# Side-chain swaps in a minibinder against a Photorhabdus haemolysin-type protein

The surface this binder covers is a patch of beta strands and connecting loops, where hydrophobic side chains, exposed backbone and charged groups lie close together. It belongs to a haemolysin-type calcium binding-related domain-containing protein from Photorhabdus, and the sequence may represent just one domain.

Target: MAKLSVINNIINETEDSIHIVQGEENDKLHTLKRNSELKVSVRIPWIGNQDEGHKAIRITISSYDNTIWLFQDYHRPANQDQIKYYEGEEFNYQNAINVPGRSKGGGDKTLYFKEEKGKTVFRFL

Starting 94-residue minibinder: MEEEETQLFTEEEAQDQVDFVFAMAKKKGSYEVKKIKSSNGDFEAYVFRVNKNGKEKYQALLIIRTKDGYKARYFVFRPRAVKAFLKLLEELAQ

In silico complex, binder last:
């Protein structure tokens, strides 16, 4: 049985600003300045195929050209509520991979951004 | 630095948000924008009318100058709500 997942807190421990766009909520925007924390209520959308990419949460990191496409995978694996992402110019459902950390679906999530060796990485805490 | 729901931005950071919102609107294609600025310069609103998936939607970025920096508020609303919002902005712009 699929479970709702909500990002209720975002921690930005980087020198980049981060934009988070909720595609399923008419592109509602959240902006985090560098080295900041923001309490939010961002539902992670269910996506089950390539044609639903417009629903994804789109994350932009100011020093990067690519978009991070974040979603909860409806089909793969079935009934496990796995939260996935793809990084690229265009959404790619097939090649999306698990978000590192506590990325099984259900409940409240903290999304954490950190710099490692000059590169921004992220995970669920 | 701790900024929860009430982040304060520098002028440059506020302008970057404006630029981001315009870039996002351009990627959607057709849009119209109305800029509303208060007479004292303490707020600016950018109200976008965007046709998305066959539906008309309104989005707004409100930038507020305070003594401590800039606040930014982003709104998404249905057409019914926009009339009241625009009326409020026009009253504040006096």
């Amino acid at each position: 049985m699929a479970k709702l997942s909500v990002i209720n807190n975002i921690i930005n421990e980087t020198e980049d600003s981060i934009h988070i766009v909720q595609g399923e909520e008419n592109d509602k925007l959240h902006t985090l300045k560098r080295n900041s924390e923001l309490k939010v209520s961002v539902r992670i959308p269910w996506i089950g195929n390539q044609d639903e990419g417009h629903k994804a949460i789109r994350i932009t990191i100011s020093s990067y050209d690519n978009t991070i496409w974040l979603f909860q995978d409806y089909h793969r694996p079935a009934n496990q509520d796995q939260i996935k992402y793809y990084e690229g110019e265009e959404f790619n459902y097939q090649n999306a991979i698990n978000v590192p950390g506590r990325s099984k679906g259900g409940g409240d999530k903290t999304l954490y951004f950190k710099e490692e060796k000059g590169k921004t990485v992220f995970r669920f805490l | 630095m701790e900024e929860e729901e009430t982040q304060l931005f520098t002028e440059e950071e506020a302008q970057d948000q404006v630029d981001f919102v315009f870039a996002m609107a351009k990627k959607k294609g057709s849009y119209e924008v109305k800029k509303i600025k208060s007479s004292n310069g303490d707020f600016e609103a950018y109200v976008f009318r965007v046709n998305k998936n066959g539906k008309e939607k309104y989005q707004a970025l409100l930038i507020i100058r305070t003594k401590d920096g800039y606040k930014a508020r982003y709104f998404v609303f249905r057409p019914r709500a926009v009339k009241a919002f625009l009326k409020l902005l026009e009253e504040l712009a006096q």

Every structure and outcome here is a computer prediction, not a lab measurement. Swaps are always in the binder, and each design is compared with the parent, meaning the best design so far.

## Met1 to Asn, Glu13 to Tyr

Met1 has no lasting contact, while Glu13, on the second helix, forms a salt bridge with target Lys33. These swaps leave a much weaker predicted binder. No reliable pose emerges. Losing the negative charge beside the lysine is a plausible cause, and the starting design stays the parent.

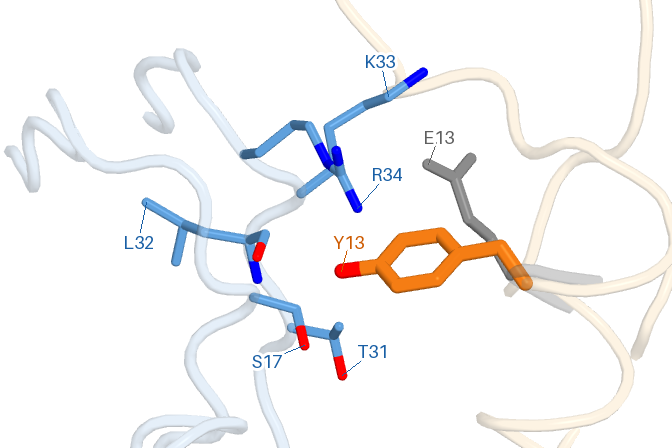
Glu13 to Tyr overlaid on the parent's pose near target Lys33 and Arg34, with the old side chain gray, the new one orange and target residues blue. Here and below, any dashes link polar atoms that lie close in one sampled model; the description keeps to bonds found in a majority of the models.

## Glu3 to Tyr, Gln7 to Val

Glu3 has no steady partner. Gln7, in a loop, hydrogen-bonds to the backbone of target Thr31 and Lys33 and rests against Leu38. Once both swaps are made, the modelled interaction is badly undermined. The binder's placement becomes uncertain. Valine cannot make those hydrogen bonds and may be too short to compensate, though Tyr3 could also contribute.

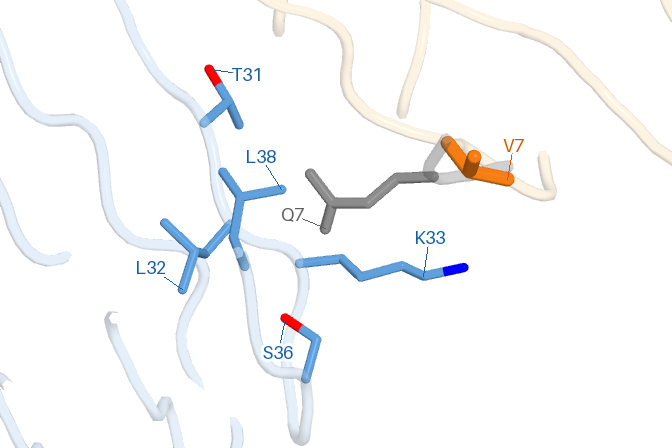
Gln7 to Val overlaid on the parent's pose, with target Thr31, Lys33 and Leu38.

## Gln7 to Met, Lys57 to Tyr

Gln7 holds the target backbone as above, and Lys57, on the third strand, touches and hydrogen-bonds to target Asn26. With these swaps, the predicted complex seems about as tightly bound, so the parent stays. Met7 lies against target Leu32, Lys33 and Ser36, and Tyr57 against Asn26. Packing by a long side chain may make up for glutamine's hydrogen bonds.

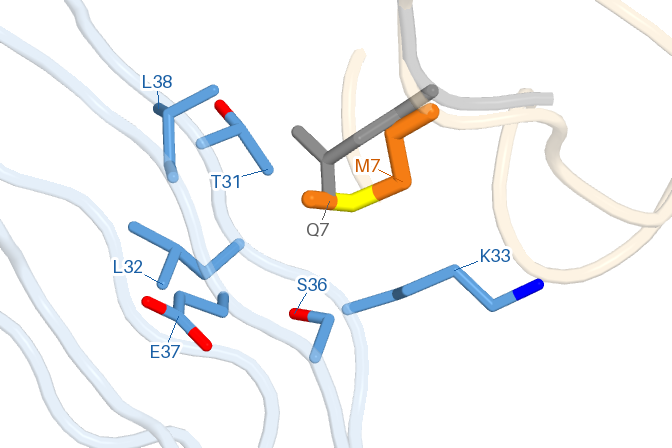
Gln7 to Met, with target Leu32, Lys33 and Ser36.

## Met1 to Tyr, Glu13 to Tyr

Met1 is free of the target, and Glu13 pairs with target Lys33. The swaps give a binder predicted to be far weaker. Its pose is unresolved. Tyr13 has now fared badly alongside different residues at position 1, which points toward position 13.

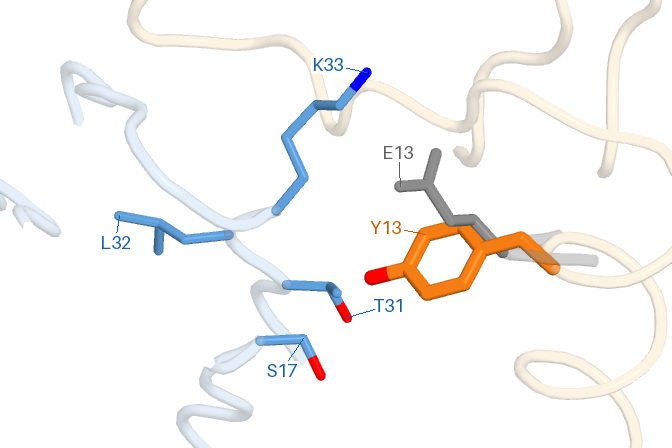
Glu13 to Tyr overlaid on the parent's pose, with target Thr31, Leu32 and Lys33.

## Gln17 to Asn, Lys28 to Arg

Both sit on the second helix, where Gln17 touches target Thr31 and binder Lys28 forms a salt bridge with target Asp27. After these swaps, the computed interaction is weakened. There is no trustworthy pose to inspect. Both swaps keep the chemistry but alter the reach, so geometry may matter at either site.

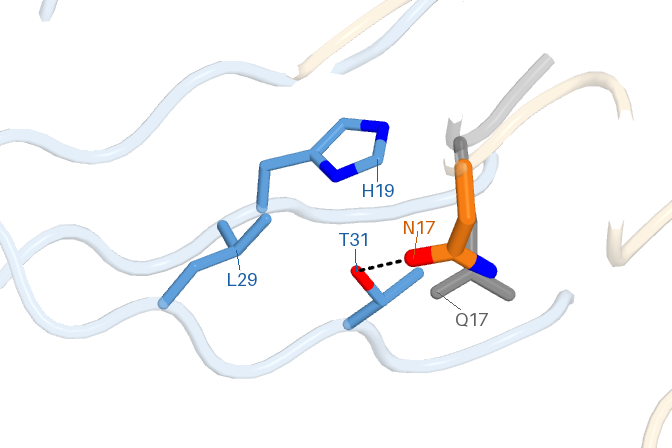
Gln17 to Asn, with target His19, Leu29 and Thr31.

## Val21 to Pro, Val76 to Ile

Binder Val21 only grazes target Leu29, while Val76, on the fourth strand, rests against target Lys28. With this pair, the modelled complex seems far more loosely bound. No dependable pose is found. Proline lacks the backbone NH that a helix needs and may distort this one, although the larger Ile76 cannot be cleared.

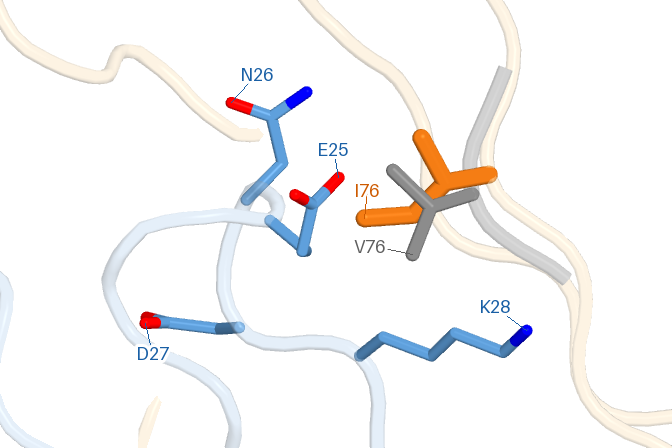
Val76 to Ile overlaid on the parent's pose, with target Asn26, Asp27 and Lys28.

## Gln17 to Asn, Phe20 to Tyr

Gln17 meets target Thr31, and Phe20 nestles among target His19, Val21, Leu29 and Thr60. The swaps leave a far weaker binder in the prediction. The pose is again uncertain. Tyrosine's hydroxyl may suit this largely nonpolar spot poorly, but Asn17 also appeared in an earlier weakened design.

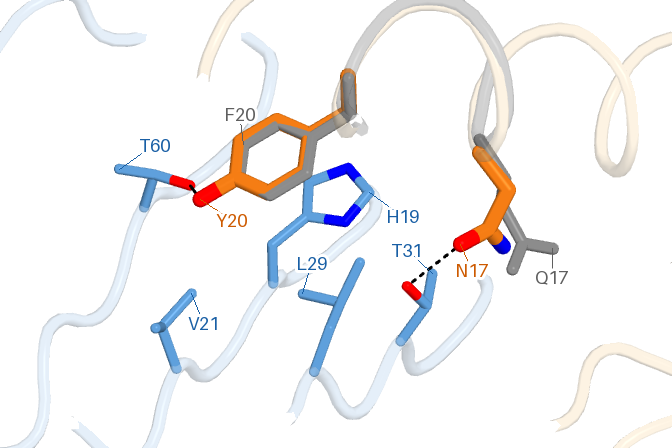
Phe20 to Tyr and Gln17 to Asn, with target His19, Val21, Leu29, Thr31 and Thr60.

## Glu3 to Gly, Glu4 to Gln

Neither glutamate, both on the short first helix, holds a steady contact. Once they are swapped, the predicted interaction is essentially preserved, and the parent is unchanged. Gly3 stays clear and Gln4 just brushes target Leu38, suggesting that these charges matter little in this parent.

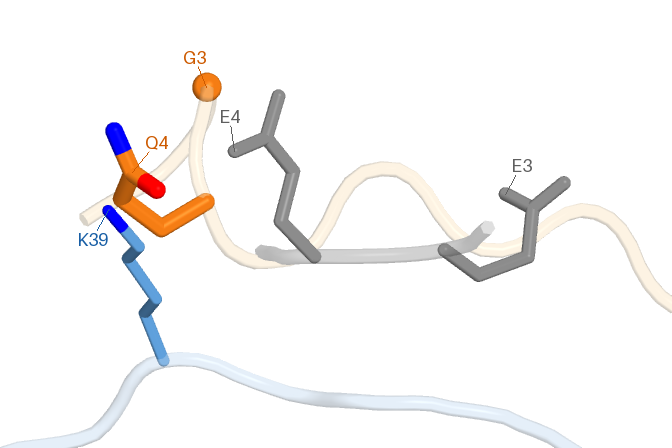
Glu3 to Gly and Glu4 to Gln near target Lys39, with the parent overlaid on the new pose.

## Glu3 to Arg, Asn53 to Ser

Glu3 and the loop residue Asn53 both lack a regular partner on the target. With these swaps, the computed complex seems about as tightly bound, and neither is kept. The new side chains also stay unengaged, which probably explains why even a charge reversal is tolerated.

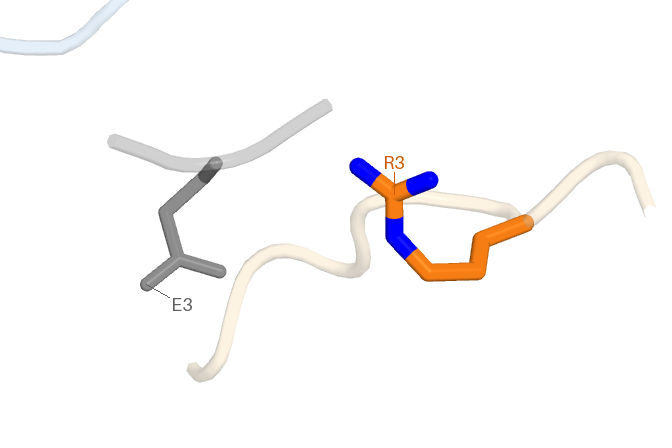
Glu3 to Arg, with the parent overlaid on the new pose and no target residue near enough to draw.

## Met1 to Gln, Glu13 to Ser

Met1 makes no stable contact, and Glu13 supplies the salt bridge to target Lys33. The result is a much weaker predicted binder. It has no clear pose. Serine is small, so the earlier trouble is unlikely to come from tyrosine's bulk alone.

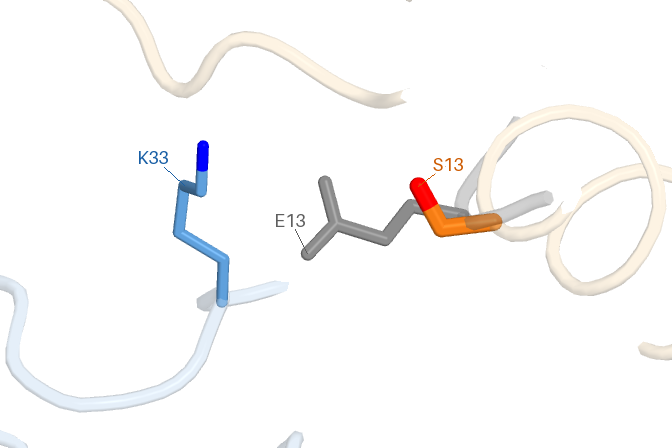
Glu13 to Ser overlaid on the parent's pose, with target Lys33.

## Glu4 to Arg, Glu13 to Gln

Glu4 has no fixed partner, whereas Glu13 pairs with target Lys33. Once these swaps are made, the modelled interaction is severely undermined. The binder cannot be placed reliably. Glutamine keeps glutamate's shape without its charge, which suggests the charge matters, though Arg4 may add to the damage.

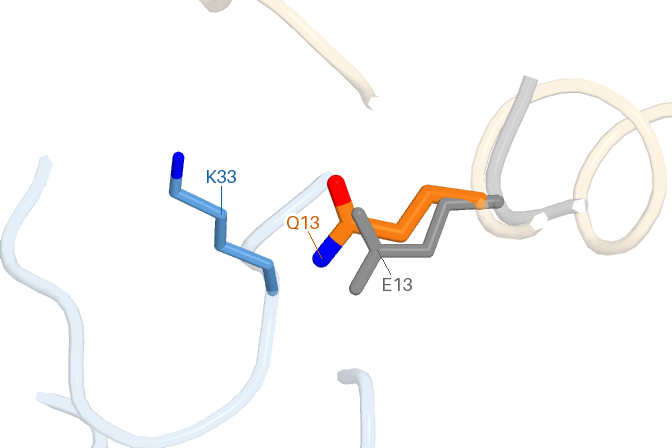
Glu13 to Gln, with target Lys33.

## Lys57 to Tyr, Tyr74 to Phe

Lys57 hydrogen-bonds to target Asn26, and Tyr74, on the fourth strand, lies against target Lys28 and Leu29. With both swaps, the predicted complex seems far more tightly bound, and this design becomes the parent.

Tyr57 rests on target Asn26, which gains a hydrogen bond from binder Lys55, and Phe74 keeps the tyrosine's neighbors. Removing a hydroxyl may make it easier to bury the ring against the leucine. Tyr57 brought no gain alongside Met7, which hints at Phe74, but neither swap is tested alone.

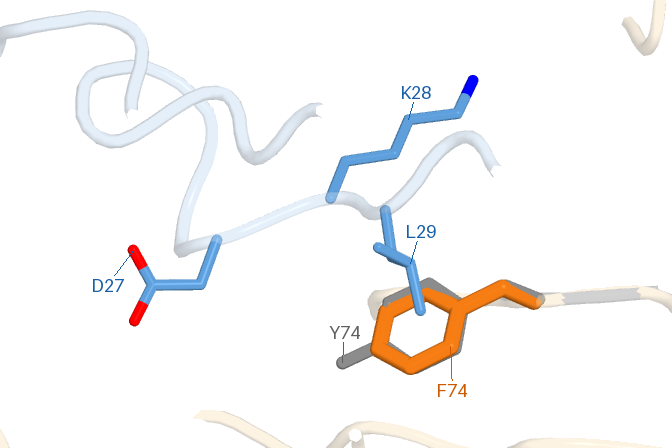
Tyr74 to Phe, with target Asp27, Lys28 and Leu29.

## Met1 to Ser, Asn53 to Arg

Neither old residue engages the target consistently. These swaps make a stronger predicted binder, and both are carried forward.

Ser1 stays free, while Arg53 touches and hydrogen-bonds to target His54. Binder Lys52 now meets target Asp27 and bonds to the backbone of Gly23 and His54, while binder Lys28 loses its packing against Asp27. Arginine's length probably bridges a gap that asparagine and serine cannot, though Ser1 may contribute.

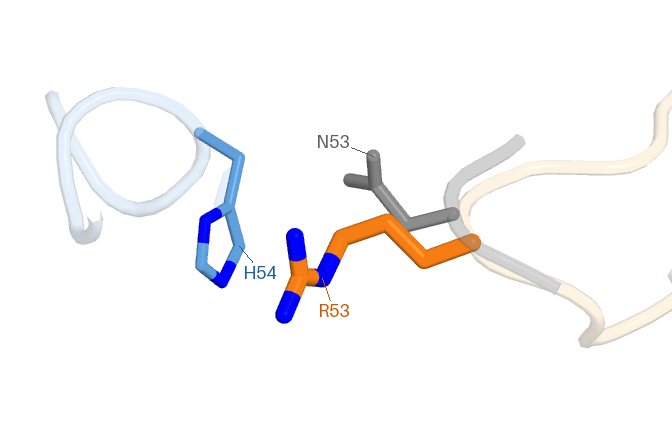
Asn53 to Arg, with target His54.

## Gln17 to Leu, Met24 to Val

In this parent, Gln17 both touches and hydrogen-bonds to target Thr31. Met24, on the same helix, rests on target Val21. After the swaps, the computed interaction is greatly weakened.

Leu17 still touches the threonine but cannot hydrogen-bond, Val24 loses steady contact, and binder Lys52 gives up its bond to target His54. Both helix positions may need the reach or chemistry of their original side chains.

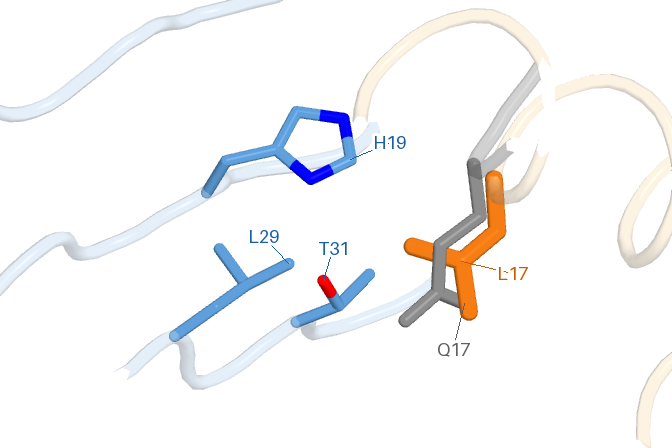
Gln17 to Leu, with target His19, Leu29 and Thr31.

## Glu13 to Arg, Phe74 to Tyr

Glu13 touches and pairs with target Lys33, and Phe74 lies against target Lys28 and Leu29. With these swaps, the modelled complex seems much more loosely bound. No convincing pose remains. Arg13 would bring positive charge to a positive patch, and Tyr74 undoes part of an earlier gain, so both are suspects.

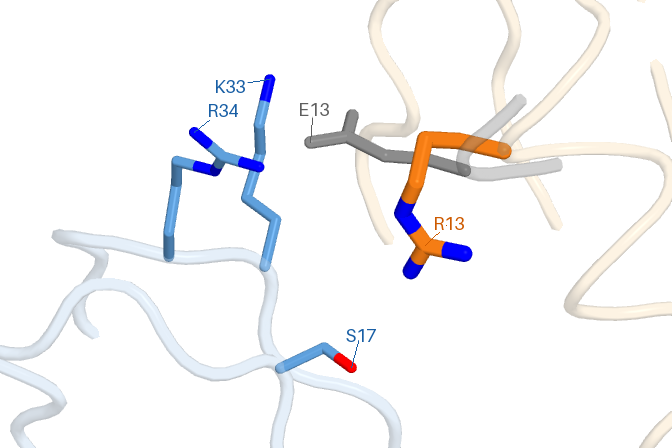
Glu13 to Arg overlaid on the parent's pose, with target Ser17, Lys33 and Arg34.

## Glu3 to Ile, Phe20 to Lys

Glu3 has no steady contact, while Phe20 sits among target His19, Val21, Leu29 and Thr60. The swaps leave a binder expected to be far weaker. Its position on the target is undetermined. Since position 3 has accepted glycine and arginine, the likelier cause is a charge replacing the ring in a largely hydrophobic site.

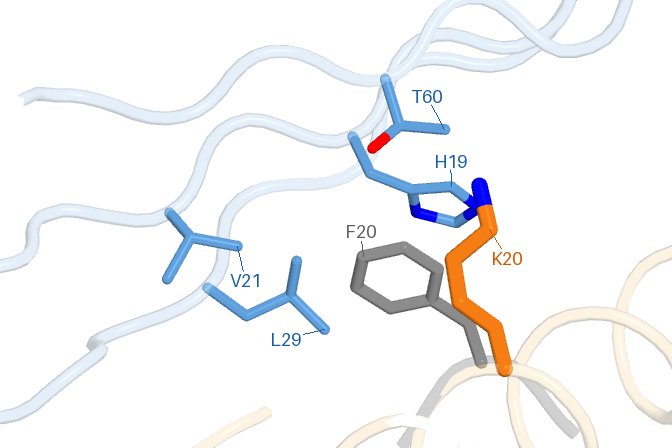
Phe20 to Lys overlaid on the parent's pose, with target His19, Val21, Leu29 and Thr60.

## Thr6 to Asn, Asp16 to Glu

Thr6 on the first helix and Asp16 on the second both lack lasting contacts. Once they are swapped, the predicted interaction is strengthened, making this the new parent.

Asn6 stays unengaged, but Glu16 hydrogen-bonds to target Ser17 and Ser62, plausibly thanks to its extra methylene. Binder Ser1 and Glu3 also gain bonds to the backbone of target Lys39, and Glu13 now forms its salt bridge with target Arg34 instead of Lys33. The gain cannot be assigned to either swap alone.

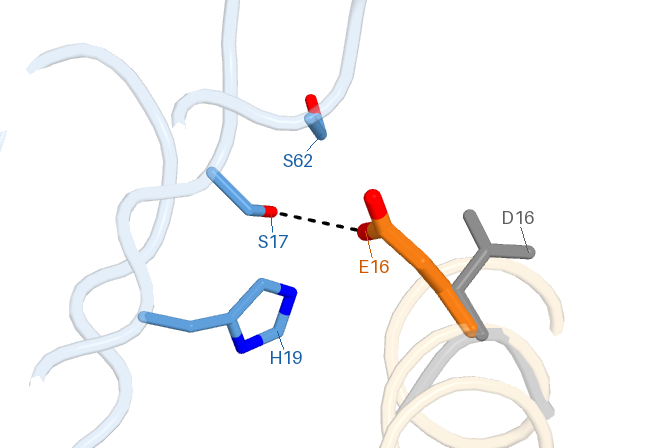
Asp16 to Glu, with target Ser17, His19 and Ser62.

## Leu8 to Ile, Arg65 to Lys

Leu8, in a loop, bonds to target Lys33 through its own backbone, and Arg65, on the third strand, has no steady contact. With these swaps, the computed complex seems about as tightly bound, so the parent stays.

Ile8 keeps the backbone bond, which needs no particular side chain, and Lys65 remains free. Glu13 loses its salt bridge to target Arg34 at no apparent cost, so that specific pairing seems dispensable.

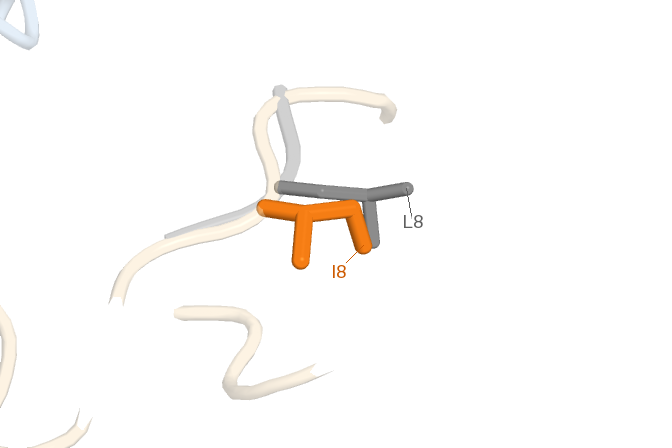
Leu8 to Ile, with no target residue near enough to draw.

## What this target wants from a binder

The best design overall carries Ser1, Asn6, Glu16, Arg53, Tyr57 and Phe74, and is predicted to bind far better than the starting one.

Final sequence: SEEEENQLFTEEEAQEQVDFVFAMAKKKGSYEVKKIKSSNGDFEAYVFRVNKRGKEYYQALLIIRTKDGYKARFFVFRPRAVKAFLKLLEELAQ

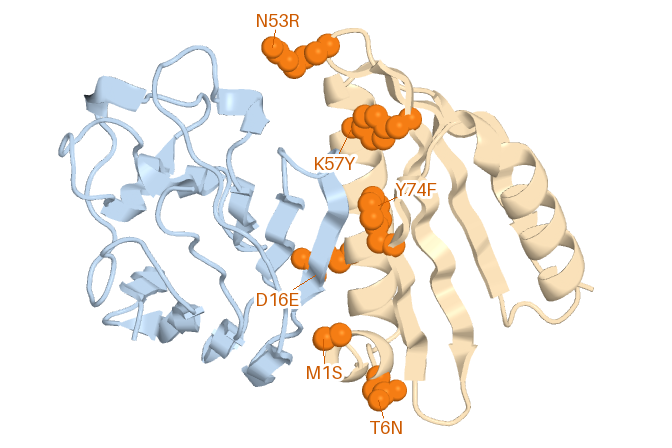
The final complex, with the target pale blue, the binder pale orange and the side chains that differ from the start as orange spheres.

Because the swaps come in pairs, preferences at single positions are inferences. The predictions favor a hydrophobic center, with binder Phe20 and Met24 over target Val21 and its neighbors, and Phe74 against target Lys28 and Leu29. They also favor glutamate at position 13, near target Lys33 and Arg34. Every design that replaces it fares much worse, even though its salt bridge varies among the better designs.

Around that center, the predictions favor side chains with enough reach: Glu16 for target Ser17 and Ser62, Gln17 for target Thr31, and Arg53 for target His54. Position 7 accepts glutamine or methionine. Binder Tyr57 and Gln59 hold target Asn26, while binder Lys28 and Lys52 pair with target Asp27.

The swaps to avoid, going by the predictions, are those that remove the charge at 13, add polarity at 20, shorten the side chain at 7, 17 or 24, or put proline in the second helix.